The target was a DUF4367 domain-containing protein from Clostridiaceae.

Target sequence: MKKNASILLLIALAFTLLACKKDIPEAAYMDFITQLEEMNFSVNAEVTDKDILQGERRWLTVNETEHITVYLYDSGSSMEKDASNIDEGGTGYHNGNDSVEISWVSYPHFYKTDNIIILYVGEDETMIHALEDILGDQFAGYQG

Starting nanobody, numbered sequentially along the chain: EVQLVESGGGLVQAGGSLRLSCVASGIAFFTEASAWYRQPPGNERDWVATIGRDYKGSADSVKGRFTVSRDNAKNTLYLQMNSLEPEDTATYYCWDEDRAIWGQGTLVTVSS

Folding the sequences together gives this model.
């Protein structure tokens, strides 16, 4: 499956690479969760399989209703490389010669800091303002 | 043992529509990324579409014509195929990323 492997093999390679991975720094991720909890958000986190992006994925349920994905990388440079694959609107991902068109269930909001990418898919203004307070401006996605 | 079983393939005229299904044994099977691939006769297996927790992605060749969806209450992944073209002729496979397993495939033949 050579042609399709450029996109979905990267997802499938996550299983193979997990056996060989070094410890990924979690300080920025834990600090982000702490800051959300200090703002009185309840956070339930789970580790999940990779999707389109290459980072180790965490699925956060916030106040039992909103969802945030965090992608953890082994370095800031690895994070920046993968972030550069996301188009400005957050609806395309370009890895090598292939491109993926992405339809999100709501509005995507991409943030980055240290060695993590944070994705909120939604339109809750309280959540968006909290993320901007913690992380600064989005680097991709819906700007409205 | 978890198995994926595709169905809904068959012979259809160009311009027609088909809906493929992929039923998984077990409870809440399609909770991570799941995908459809296709293998045209004599060719390699190509990615068609993926559905994740909060997104869908598709190949440019099927943009606007094919829609992936799923119903977790039924443990079923779907592919709605509209405006079919002879180039869509292939065996269609279901893929579950979480368990790294394939279905056995369902043949779609699009006649002109």
């Amino acid at each position: 499956m050579k042609k399709n492997a450029s996109i979905l093999l990267l997802i499938a390679l996550a299983f193979t690479l997990l056996a060989c991975k070094k410890d990924i720094p979690e300080a920025a991720y834990m600090d982000f969760i702490t800051q959300l909890e200090e703002m009185n958000f309840s956070v339930n986190a789970e580790v999940t399989d990779k999707d389109i992006l290459q980072g180790e994925r965490r699925w956060l349920t916030v106040n039992e209703t909103e969802h945030i994905t965090v992608y953890l990388y082994d370095s800031g440079s690895s994070m920046e490389k993968d972030a550069s694959n996301i188009d400005e609107g957050g609806t395309g991902y370009h890895n090598g010669n292939d491109s993926v068109e992405i339809s999100w269930v709501s509005y995507p909001h991409f943030y980055k800091t240290d060695n993590i990418i944070i994705l909120y898919v939604g339109e809750d203004e309280t959540m968006i303002h909290a993320l901007e307070d913690i992380l600064g401006d989005q680097f991709a996605g819906y700007q409205g | 043992e978890v198995q994926l079983v595709e169905s809904g393939g068959g012979l259809v005229q160009a311009g027609g529509s088909l809906r493929l299904s992929c039923v998984a044994s077990g409870i809440a099977f399609f909770t991570e990324a799941s995908a459809w691939y296709r293998q045209p006769p004599g060719n390699e297996r190509d990615w068609v579409a993926t559905i994740g927790r909060d997104y869908k992605g598709s190949a440019d060749s099927v943009k606007g014509r094919f829609t992936v969806s799923r119903d977790n209450a039924k443990n079923t992944l779907y592919l709605q195929m509209n405006s079919l073209e002879p180039e869509d002729t292939a065996t269609y496979y279901c893929w579950d990323e979480d368990r790294a397993i394939w279905g056995q495939g369902t043949l779609v033949t699009v006649s002109s």

The structures and binding effects described here may be plausible, but all were computed rather than measured.

The first step was R53→M/Y55→F/D98→E, and with these swaps the binder was predicted to hold the target more weakly than the starting design, our initial template. In CDR2, R53 had formed a salt bridge with the target's E46 and rested against its W59, while Y55 had nestled among target residues D51, I52, I102 and W104. D98, in CDR3, had sat near the target's similarly charged D49. The swaps removed a positive charge and a hydroxyl while keeping that acid, but the variant had no reliable placement to show which mattered.

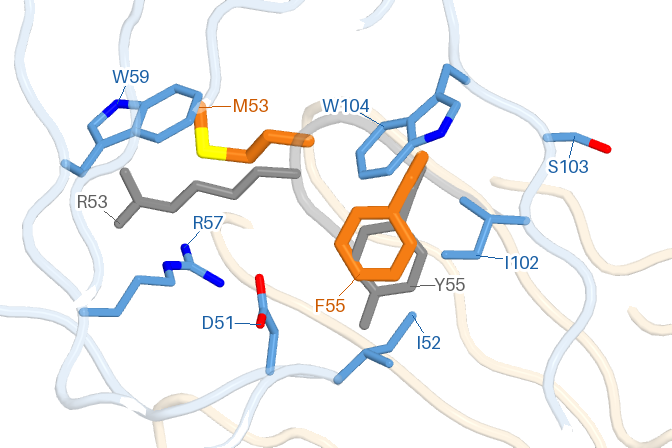
Y55→F and R53→M near target residues D51, I52, W59, I102 and W104, with old side chains gray, new ones orange and the target's residues blue. These views use one predicted model apiece and draw its polar contacts as dashes; the text goes by what most predictions agree on, which may be fewer bonds.

Next, Y55→N appeared unfavorable to predicted binding when placed in the template. Its contacts could not be modelled with confidence. Asparagine is small and polar, so it probably could not replace the broad ring that had covered the target's I52, I102 and W104.

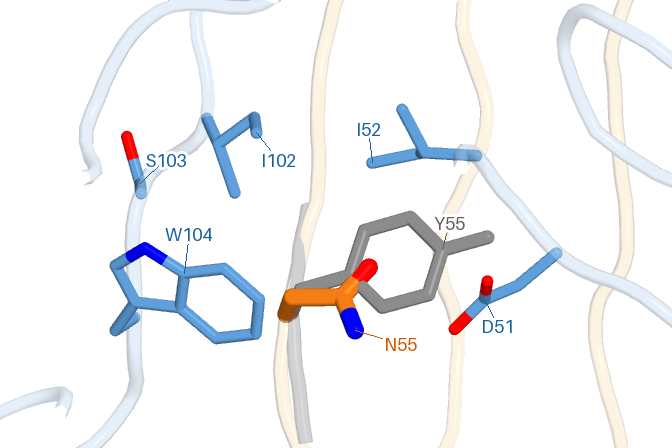
Y55→N beside the target's D51, I52, I102 and W104.

With G52→R/D54→N/S58→R, all in CDR2, the template was outperformed in predicted binding. G52 had made no lasting contact, whereas R52 lay against the target's D51 and hydrogen-bonded to the backbone of its K50, although it also came near the target's positive R57. N54 kept contact with the target's W59 and a backbone hydrogen bond to V105, but no longer touched W104. R58 retained serine's backbone bond to the target's E101 and added packing and a salt bridge there.

Both arginines reached acidic patches, a plausible source of the gain, though no swap could be credited alone. All three entered the template.

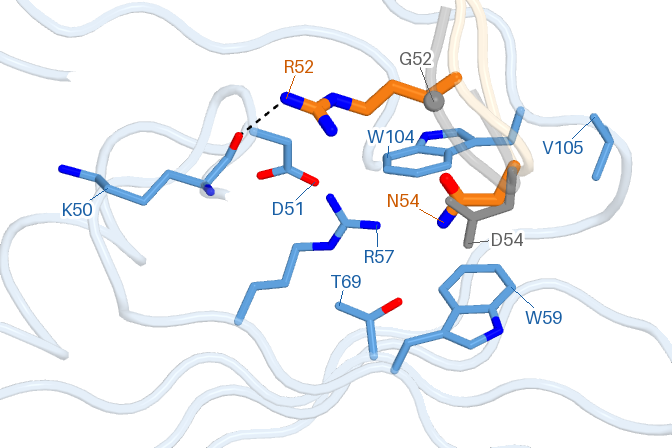
D54→N and G52→R among target residues K50, D51, R57, W59, W104 and V105.

In terms of predicted binding, R58→N was a large step backward, and the variant found no convincing position on the target. Asparagine is neutral and much shorter than arginine, so losing the salt bridge and packing against the target's E101 was a likely cause.

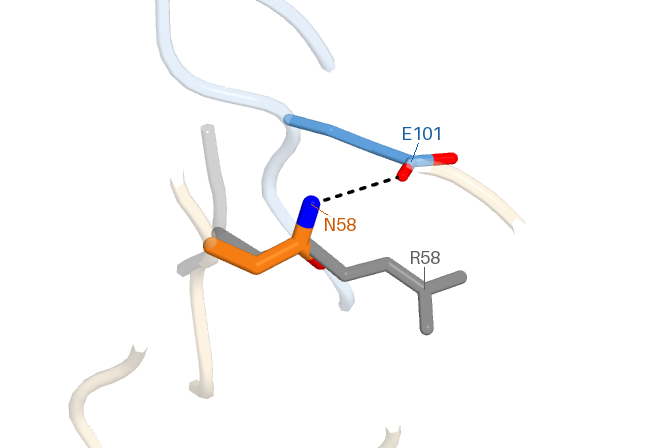
R58→N next to the target's E101.

Carrying N54→L/K56→M/E97→Y, the binder formed a stronger predicted interaction than the template did. L54 kept the backbone bond to the target's V105 and extended its packing from W59 alone to W59, V105 and V121, a greasy patch well suited to leucine. M56 made the same backbone bond to the target's S103 as lysine had. In CDR3, Y97 made no steady contact, but it removed an acid that had been close to the target's D49.

Meanwhile, the binder's R52 gained a salt bridge with that same D49, its R53 lost the one with E46, and its Y55 drew away from D51. Better hydrophobic packing and less repulsion may both have helped, and the trio was carried forward.

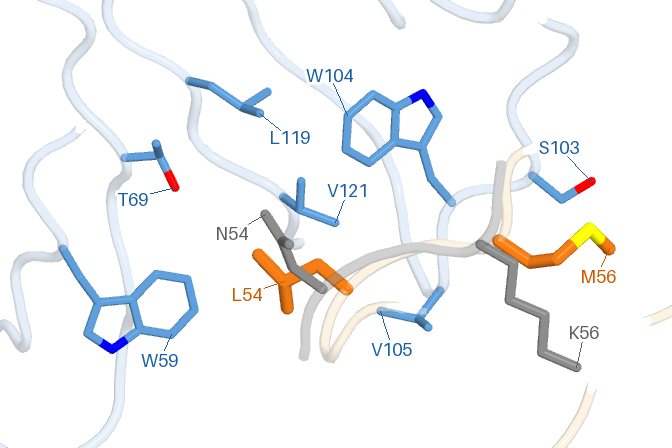
N54→L and K56→M with target residues W59, S103, W104, V105 and V121.

It seemed that E32→S/R53→S/M56→A was highly unfavorable to predicted binding. In the template, E32 in CDR1 had no stable target contact, R53 leaned on the target's W59, and M56 bonded to its S103 through the backbone. Alanine can still make such a bond, so lost cover over W59 was one suspect, but no dependable complex emerged to check this.

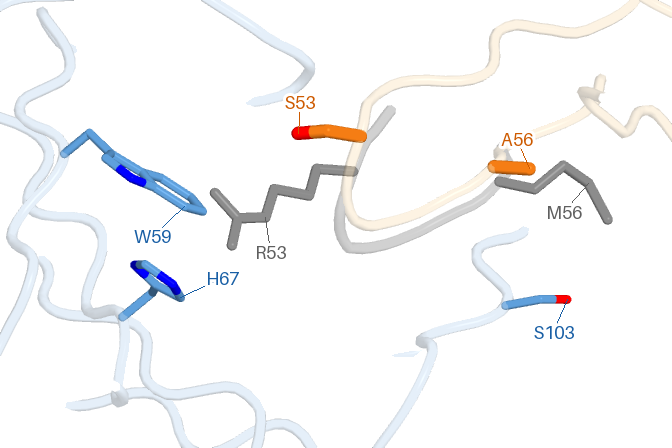
M56→A and R53→S near the target's W59, H67 and S103, with the variant laid onto the earlier design's pose.

Had R53→M/L54→I/G57→Y gone ahead, the template would have remained the better predicted binder by far. The variant's placement was uncertain. Isoleucine branches closer to the backbone than leucine, which might have spoiled the fit against the target's W59, V105 and V121. Tyrosine added a large ring where G57 had only grazed the target's V100, E101 and I102, and methionine changed the binder's other contact with W59. Any of these could have contributed.

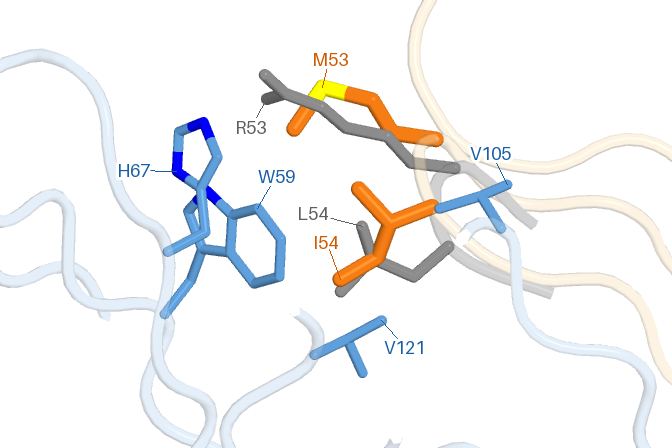
L54→I and R53→M beside target residues W59, H67, V105 and V121.

For predicted binding, L54→F/Y55→I/R58→Y was a major setback relative to the template, with no trustworthy binding geometry. It altered three well-connected side chains together: the leucine on the target's hydrophobic patch, the tyrosine over its I52, I102 and W104, and the arginine paired with its E101. Their individual costs could not be separated here.

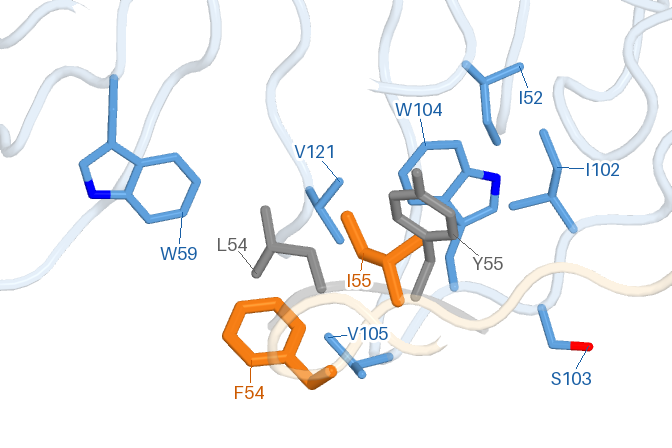
L54→F and Y55→I near the target's I52, W59, I102, W104, V105 and V121, with the variant laid onto the earlier design's pose.

Carrying only L54→F, the binder was expected to interact far more weakly than the template. Again, the model could not settle on a placement. Both residues are hydrophobic, which suggested that shape mattered: a flat, rigid ring may have fitted the target's W59, V105 and V121 less well than leucine's compact fork.

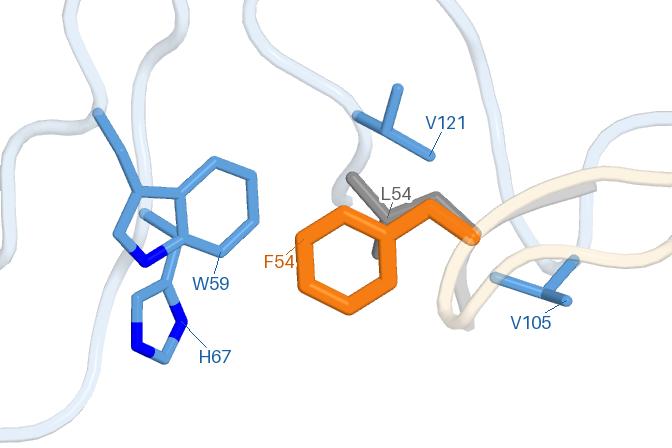
L54→F against target residues W59, H67, V105 and V121.

Placed in the template, R52→N appeared to hurt predicted binding. The arginine had engaged a target loop through a salt bridge to D49, a hydrogen bond to the K50 backbone and packing on D51. Asparagine kept none of these, and the binder's L54 also lost its packing against the target's V105. Arginine's reach and charge apparently outweighed any repulsion from the target's R57.

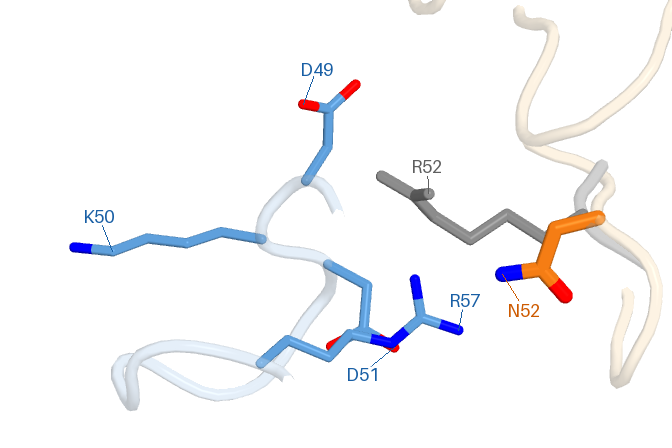
R52→N near the target's D49, K50, D51 and R57.

Against R52→N/R53→I/R58→Y, the template stayed far ahead in predicted binding. The variant gave no credible complex. It lacked all three CDR2 arginines, which had contacted the target's D49 to D51 loop, W59 and E101, respectively. Losing both salt bridges together was a reasonable explanation, though the isoleucine's share was unknown.

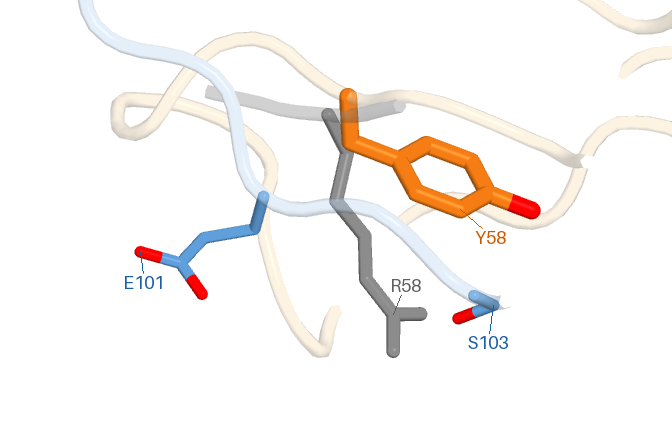
R58→Y beside the target's E101 and S103.

In terms of predicted binding, G57→A was an improvement over the template, and it was kept. Glycine had brushed the target's V100, E101 and I102, and alanine just as lightly brushed I52, V100 and E101, so the contacts did little to explain the gain. The methyl group may have filled a small gap or steadied CDR2, since alanine allows less backbone freedom than glycine.

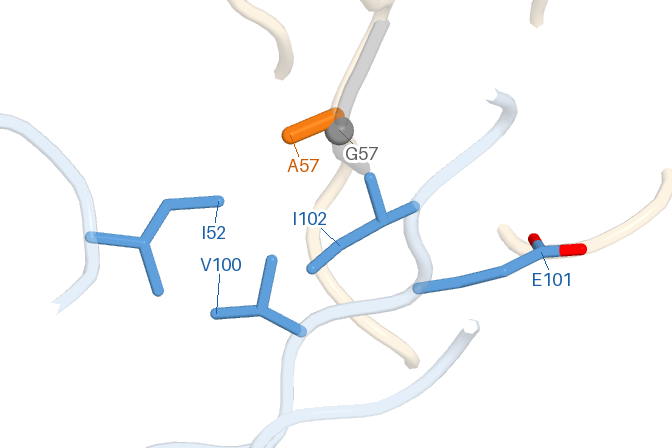
G57→A among target residues I52, V100, E101 and I102.

Carrying R52→N/L54→F/A59→N, the binder made a weaker predicted interaction than the updated template. N52 again lost the grip on the target's acidic loop. F54 kept the backbone bond to the target's V105 and packed against W59, H67 and V105, but gave up V121, while the binder's R53 came off W59. N59, like alanine before it, only skimmed the target's S99.

The ring could therefore be accommodated here, though with different packing. The contacts did not reveal why this combination cost less than L54→F alone had on the earlier template.

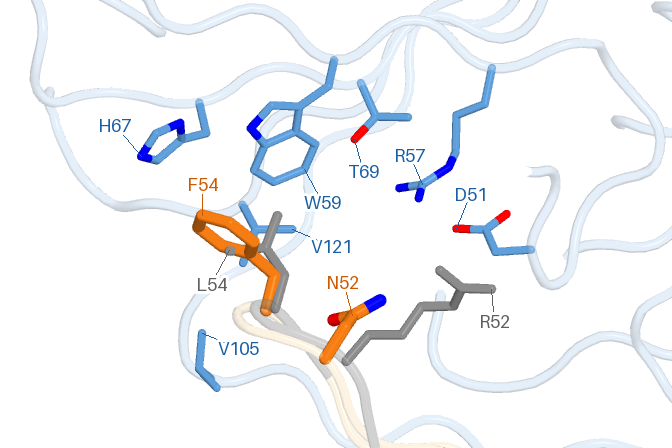
L54→F and R52→N with the target's D51, R57, W59, H67, V105 and V121.

It seemed that S34→L, in CDR1, was favorable to predicted binding, so it joined the template. Neither serine nor leucine held any steady contact with the target, leaving the gain unexplained by the interface. An effect on the nanobody's own packing was possible, but only a guess.

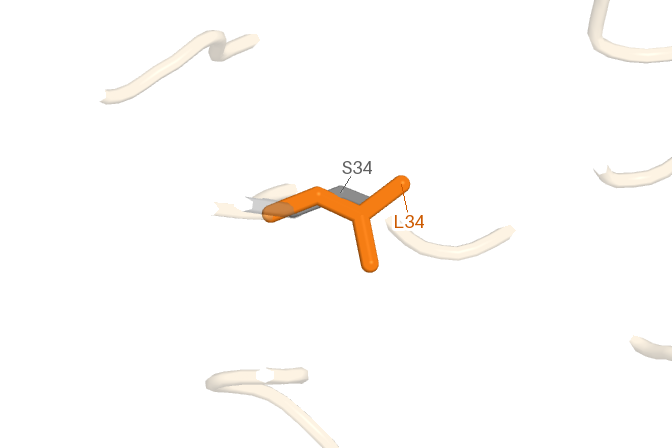
S34→L, with no target residue close enough to be drawn.

Had R58→Y been adopted, the template would have been much the stronger predicted binder. Tyrosine kept the backbone bond to the target's E101 but lost the salt bridge and packing. The binder's L54 also lost packing against the target's V105, and its framework residue D60 lost a backbone bond to the target's S99. With small asparagine and large tyrosine both costly here, arginine's positive charge and flexible reach looked more important than bulk.

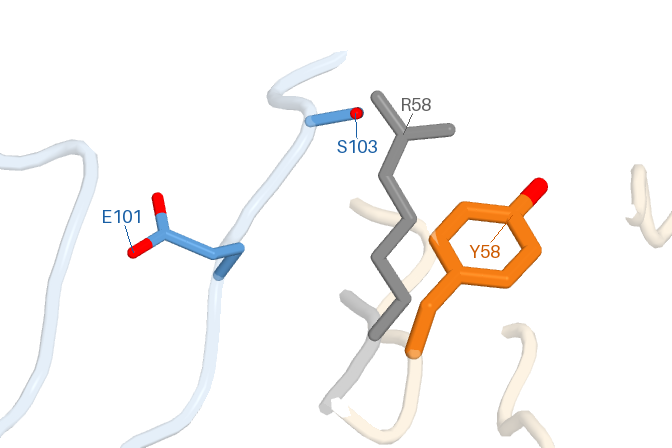
R58→Y next to target residues E101 and S103.

As for F29→I/R53→L/R58→Y, it was a step backward in predicted binding. Position 29, in CDR1, had no lasting target contact either way, and L53 rested on the target's W59 as arginine had. Y58 again held only the backbone bond to the target's E101, while the binder's M56 gained packing against S103. The drop was smaller than with R58→Y alone, so the other swaps may have compensated in part, but the template stood.

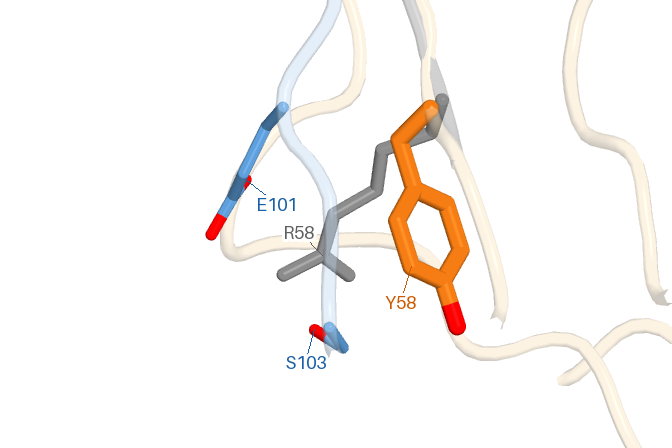
R58→Y alongside the target's E101 and S103.

The best design overall combined S34→L/G52→R/D54→L/K56→M/G57→A/S58→R/E97→Y. It was predicted to bind far better than the starting nanobody, with moderate confidence in the modelled interface.

Final sequence: EVQLVESGGGLVQAGGSLRLSCVASGIAFFTEALAWYRQPPGNERDWVATIRRLYMARADSVKGRFTVSRDNAKNTLYLQMNSLEPEDTATYYCWDYDRAIWGQGTLVTVSS

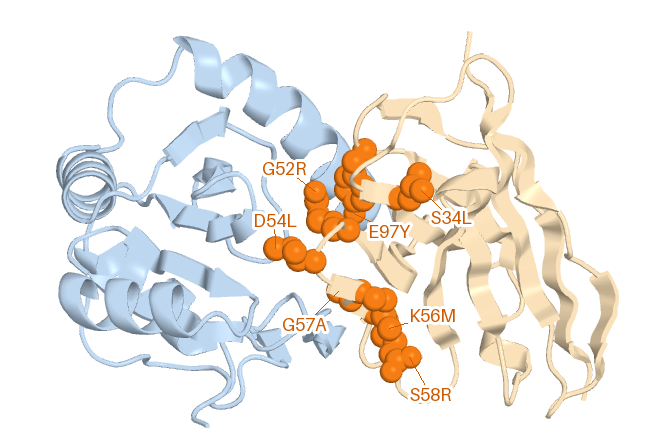
The whole final complex, with the target pale blue, the binder pale orange and side chains that differ from the start as orange spheres.

For this target, the predictions favored a binder that ran CDR2 and the adjoining framework along the stretch from S99 to V105. Binder positions 54, 56, 58 and 60 made backbone hydrogen bonds to the target's V105, S103, E101 and S99, respectively, while framework residues W47 and K63 packed against its V100 and E101.

On that footing, they favored long, positive side chains at binder positions 52 and 58, with arginines reaching the target's D49 and E101. Between these, they preferred leucine at 54 for the target's W59, V105 and V121, and tyrosine at 55 for its I52, I102 and W104. Alanine at 57 and leucine at 34 each improved predicted binding for less clear reasons. Methionine at 56 and tyrosine at 97 came only as part of a favorable group.

The swaps to avoid, by these predictions, were asparagine at 52, 55 or 58, tyrosine at 58 and phenylalanine at 54. Every variant that replaced the binder's R53 also fell behind, but that position was never changed alone, so the case for keeping it was weaker.